Q: A methionine sits among the glutamates and asparagines of one helix on this target, a thioesterase from a Gammaproteobacteria bacterium. What does a nanobody need to bind there?

The target sequence is: MKEKFPYPGNPVKVTPEMCDMNGHMNVADYARIFDDGSGELYNDMGFGQEYFKKGFSCFTLEMNIQYLEELLEGQTAFPYYRIIDINPKLIHYGGILLTNEGKLSATNEQMLVHIDMSKRKSSEMPEEMYNNLKLMCEEHNKSGGVDFDLRLKIKK

The starting nanobody is: EVQLLESGGGLVQPGGSLRLSCAASGFPFYLRSMYWVRQAPGKGPEWVSTIGWNSVLIYYADSVKGRFTISRDNSKNTLYLQMNSLRAEDTAVYYCAKEIFEGGIQWELYRGQGTLVTVSS

A: All the structures and binding outcomes here come from computation rather than measurement. Numbering runs sequentially along each chain, not by an antibody scheme. Each step mutates the current lead, the best binder so far.

Q: Does V56I, in CDR2, make the binder stick better?

A: Yes, predicted binding improves, and this becomes the current lead. Val56 rests against the target's Asn132, while isoleucine also reaches Glu128. The extra carbon probably covers the helix better, although binder Leu31 loses contact with target Pro6.

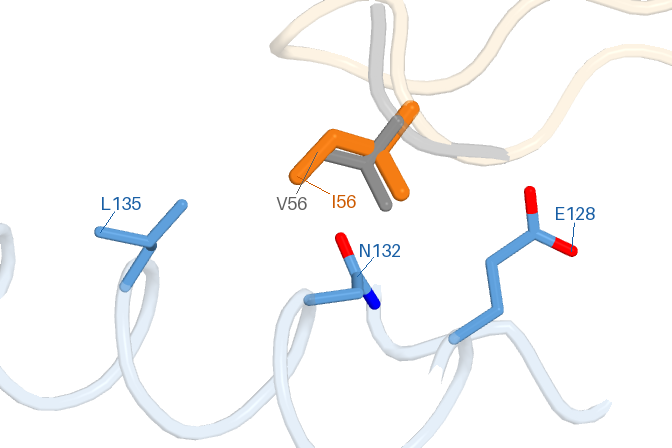
V56I near target Glu128, Asn132 and Leu135, with the old side chain gray, the new one orange and target residues blue. Throughout, dashed lines are the polar contacts of just the one model drawn; only those that persist from model to model count as bonds in the text.

Q: True or false: Y30N, in CDR1, weakens binding.

A: False; predicted binding barely shifts, and the lead stays. Tyr30 lies against target Glu139, whereas asparagine finds no lasting partner, so that contact seems dispensable.

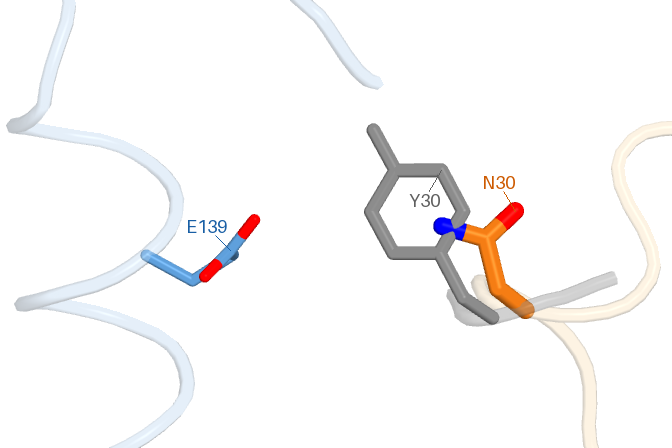
Y30N beside target Glu139.

Q: Which way does binding move with L31K in CDR1 plus W107S in CDR3?

A: Sharply downward in the prediction, so both are dropped. In the lead, Leu31 touches target Tyr7 and Trp107 touches target Gln49; the variant has no reliable placement. Lost hydrophobic packing is a plausible cause, but neither mutation can be singled out.

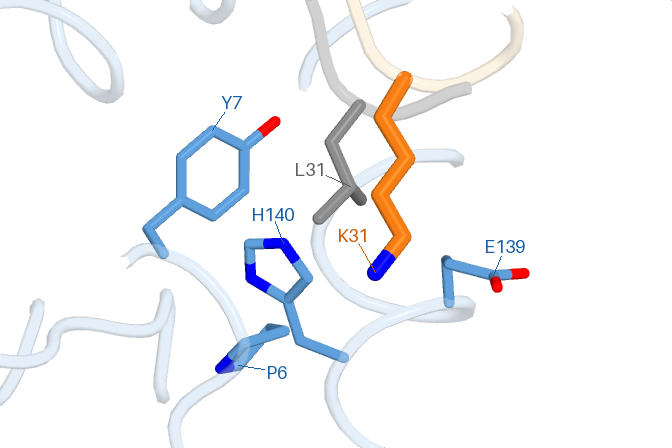
L31K near target Pro6, Tyr7, Glu139 and His140.

Q: Does pairing S33T in CDR1 with G104R in CDR3 help?

A: Yes, modelled binding improves greatly, and both enter the lead. Thr33 keeps serine's hydrogen bonds to target Asp44 and adds a methyl group. Gly104 only grazes target Asp36, whereas arginine forms a salt bridge with Asp35. A positive charge suits this acidic helix, but this step cannot divide the credit.

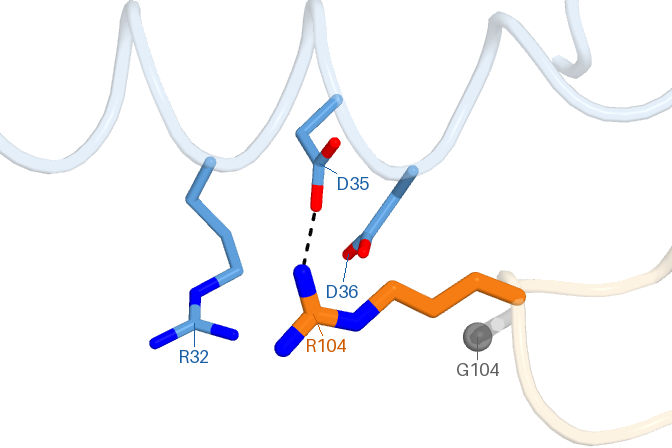
G104R near the target's Arg32, Asp35 and Asp36.

Q: True or false: I56V with K98G, in CDR3, gives a weaker binder.

A: True, it is predicted to be weaker, and the lead stands. Valine still touches target Glu128 and Asn132, and binder Lys98 has only a glancing contact with target Glu40 to lose, so the contacts explain little. The result fits the earlier preference for isoleucine, though K98G may contribute.

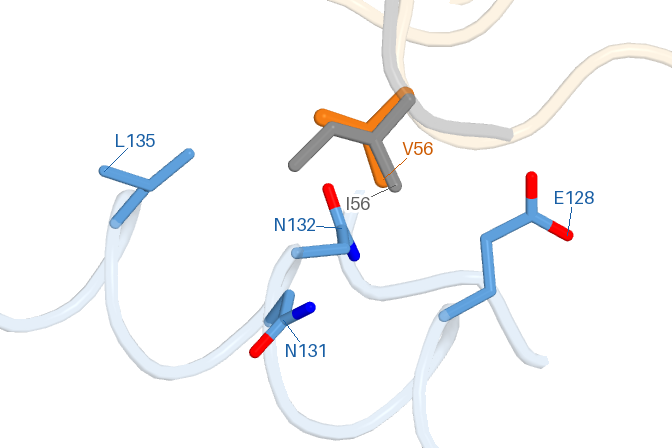
I56V near target Glu128, Asn131, Asn132 and Leu135.

Q: In which direction does E99G, in CDR3, take binding?

A: Upward: computed binding improves, and Gly99 is kept. Glutamate's hydrogen bond to target Asn43 goes, as does binder Trp53's contact with target Glu139. However, binder Trp47 and Thr50 gain contacts with target Glu50, and Arg104 bonds to target Ser38. Removing a negative charge beside an acidic surface may ease repulsion.

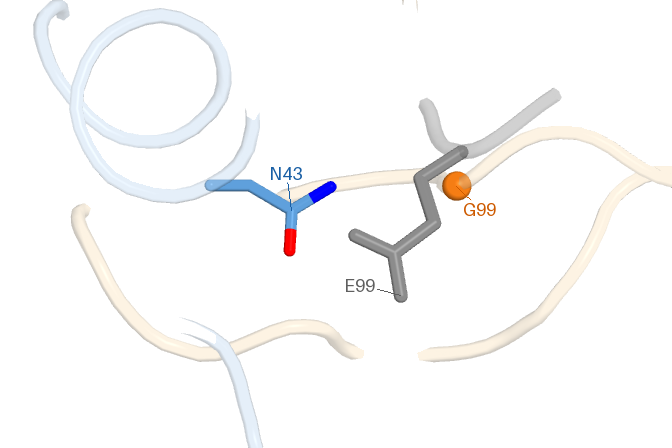
E99G beside target Asn43.

Q: Does W53F, in CDR2, tighten binding?

A: No, predicted binding worsens, so tryptophan stays. Trp53 hydrogen-bonds to target Asn132 and lies against Leu135 and Met136. Phenylalanine, smaller and lacking the ring NH, keeps only Met136. A new bond from binder Asn54 to target Asn132 apparently cannot compensate.

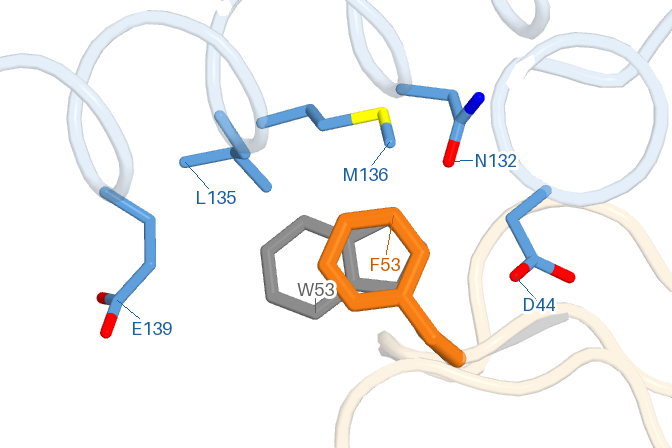
W53F near target Asn132, Leu135, Met136 and Glu139.

Q: True or false: W53L with F101Y, in CDR3, weakens binding.

A: True, by a large predicted margin, and neither is kept. Leu53 retains only target Met136. Tyr101 adds hydrogen bonds to target Asn10 and the Gly39 backbone, but the binder shifts, losing contacts at target Tyr7, Asn43 and Glu50. Losing tryptophan probably matters, though the two effects are not separated.

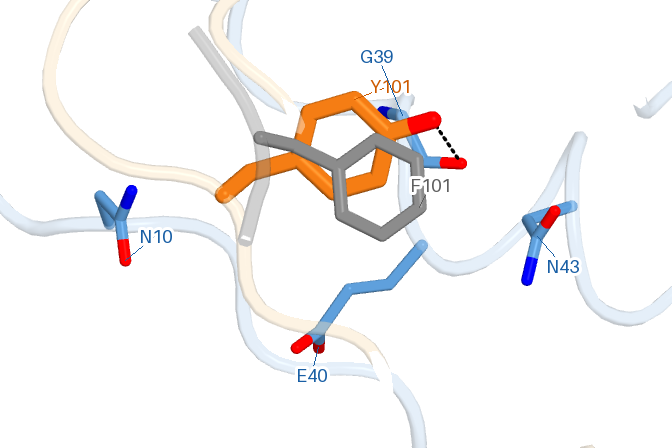
F101Y near target Asn10, Gly39, Glu40 and Asn43.

Q: Which way does the reversal R104G move binding?

A: Neither way in the model, so the lead keeps Arg104. Its salt bridge to target Asp35 and hydrogen bonds to Ser38, Tyr42, Tyr93 and Gln110 give way to a backbone bond with Asp36. Those polar contacts may barely repay the cost of taking arginine out of water.

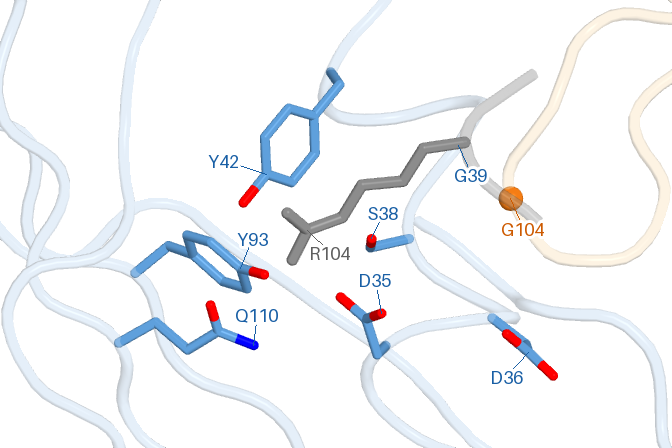
R104G among target Asp35, Asp36, Ser38, Tyr42, Tyr93 and Gln110.

Q: Does the binder hold better with L57F, in CDR2?

A: No, it is expected to bind worse, and leucine stays. Phenylalanine keeps leucine's contacts with target Glu128, Met129 and Asn132 and adds Gly46, but binder Trp47 and Thr50 lose interactions with target Glu50. The bulkier ring may nudge that neighboring patch apart.

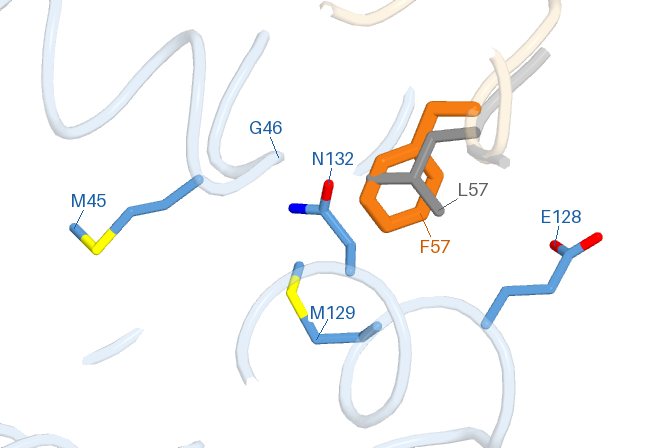
L57F near target Gly46, Glu128, Met129 and Asn132.

Q: True or false: N54S in CDR2 plus E108G in CDR3 weakens the binder.

A: False, predicted binding strengthens, and both join the lead. Asn54 only brushes target Asn132 and Leu135, while serine hydrogen-bonds to Asn132. Binder Trp53 also regains target Glu139, though Trp47 and Arg104 shed hydrogen bonds. Position 108 has no steady contact either way, but removing its negative charge could suit this acidic site. Either mutation may be responsible.

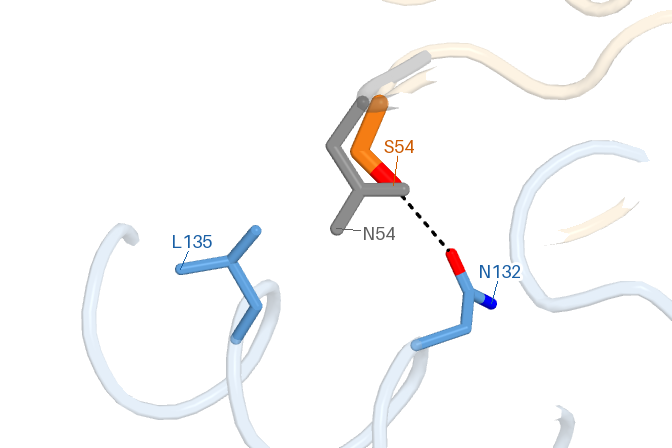
N54S beside target Asn132 and Leu135.

Q: With Ser54 in place, where does W53F take binding?

A: Downward in the prediction, so Trp53 remains. Phenylalanine now touches both Leu135 and Met136 on the target but loses Glu139 and the Asn132 hydrogen bond. That bond disappears in every replacement of Trp53, which suggests the indole NH matters.

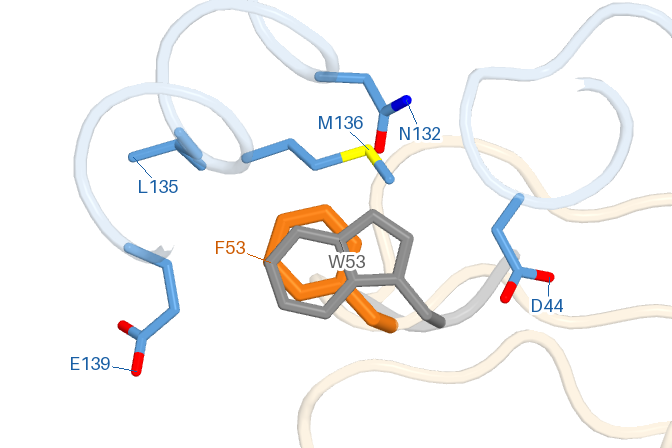
W53F beside target Asp44, Asn132, Leu135, Met136 and Glu139.

Q: Does R104G improve binding in this lead?

A: No, computed binding stays roughly where it is, and the lead is unchanged. Glycine trades the salt bridge to target Asp35 and packing against Tyr42 for a backbone bond to Asp36. This hints that S33T drives the earlier paired gain, although the surrounding sequence now differs.

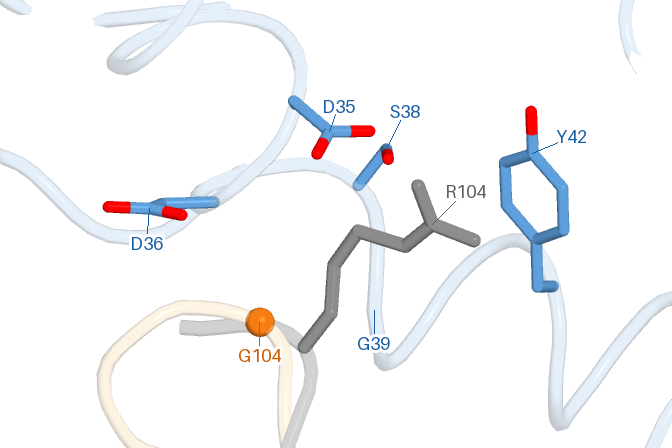
R104G near target Asp35, Asp36 and Tyr42.

Q: True or false: L57N makes a weaker binder.

A: True, it is predicted to be far weaker and is discarded. Leu57 nestles against target Glu128, Met129 and Asn132; with asparagine, no dependable bound arrangement emerges. The two side chains are similar in size, so polarity is the likely problem.

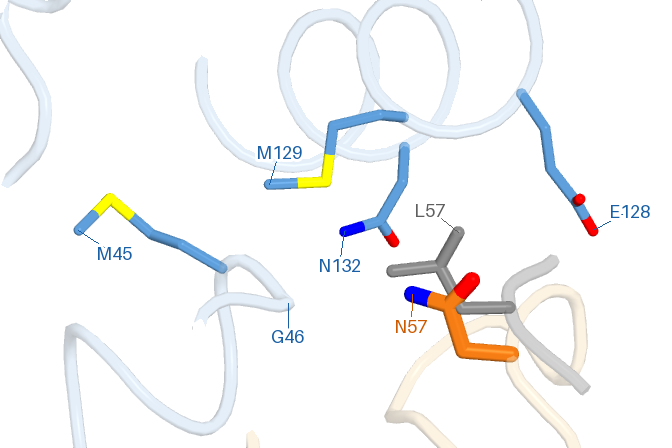
L57N near target Met45, Glu128, Met129 and Asn132.

Q: What is the direction of change for I56P?

A: Steeply downward for modelled binding, so isoleucine stays. Ile56 spans target Glu128, Asn131 and Asn132, while proline meets Asn132 and Leu135. Proline also restricts the backbone and lacks an amide hydrogen, which may distort CDR2.

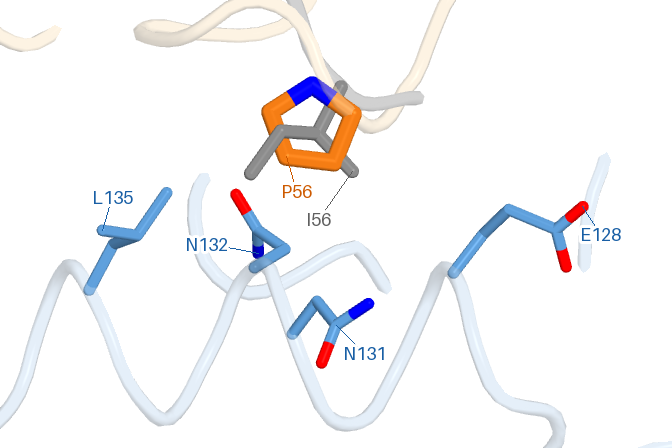
I56P near target Glu128, Asn131, Asn132 and Leu135.

Q: Does Y59L, in CDR2, strengthen binding?

A: No, predicted binding declines, and Tyr59 is retained. Both side chains touch target Glu50, but binder Ser54 loses its bond to target Asn132. The flat ring may support the loop's position better, though the local contacts do not show why.

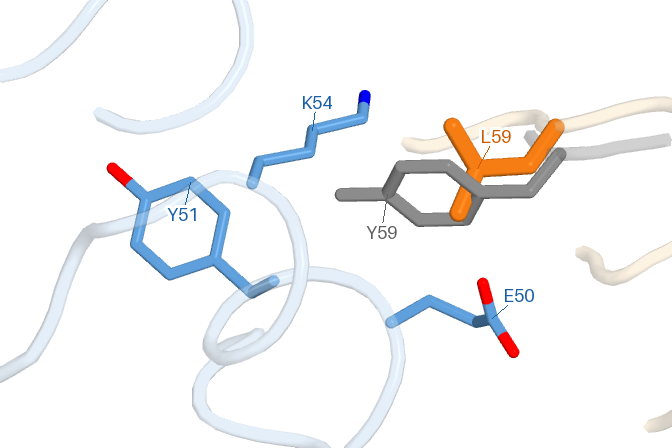
Y59L near target Glu50, Tyr51 and Lys54.

Q: True or false: T33R with S54K weakens binding.

A: True, the predicted loss is large, and both are rejected. Arg33 gains a salt bridge to target Glu50 but gives up threonine's side-chain bond to Asp44. Lys54 loses serine's bond to target Asn132 and merely skims Leu135. Either could be at fault; positive charge alone seems no substitute for fit.

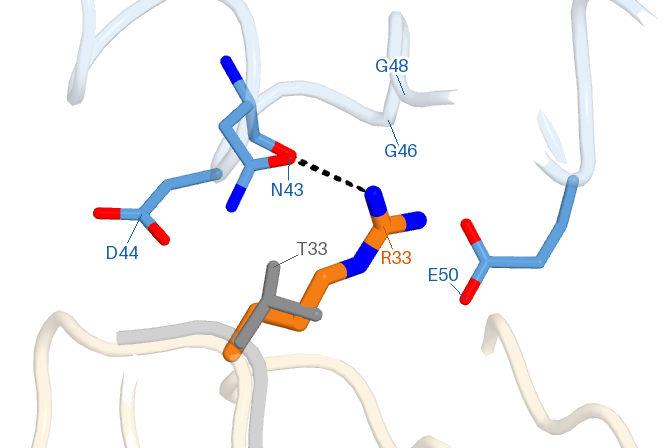
T33R near target Asn43, Asp44 and Glu50.

Q: Which design comes out best overall?

A: The one carrying S33T, N54S, V56I, E99G, G104R and E108G. It is predicted to bind far better than the start, with a confidently modelled interface.

Its sequence is: EVQLLESGGGLVQPGGSLRLSCAASGFPFYLRTMYWVRQAPGKGPEWVSTIGWSSILIYYADSVKGRFTISRDNSKNTLYLQMNSLRAEDTAVYYCAKGIFEGRIQWGLYRGQGTLVTVSS

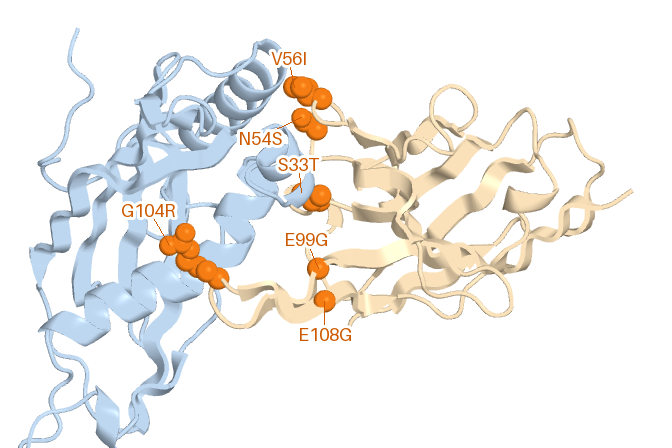
The whole final complex, with the target pale blue, the binder pale orange and side chains that differ from the start as orange spheres.

Q: So what does this target want from a binder?

A: The predictions favor a closely fitted CDR2 against the target helix running from Glu128 to Glu139. That means tryptophan at binder position 53 for packing and hydrogen bonding, isoleucine at 56 and leucine at 57, with a small serine fitting at 54. Tyrosine is preferred to leucine at 59, beside target Glu50.

Across the rest of the site, the favored binder sets Leu31 against target Tyr7 and Pro8, and Phe101 against target Gly39, Glu40 and Asn43. Its Arg32, never varied here, forms salt bridges with target Glu40 and Asp44, while its Thr33 hydrogen-bonds to Asp44. Glycine is favored over glutamate at binder position 99, whereas 30 and 104 tolerate the alternatives tried.

The predictions argue against shrinking the binder's Trp53, putting proline at 56, making 57 polar or bulkier, and placing long basic side chains at 33 and 54 together.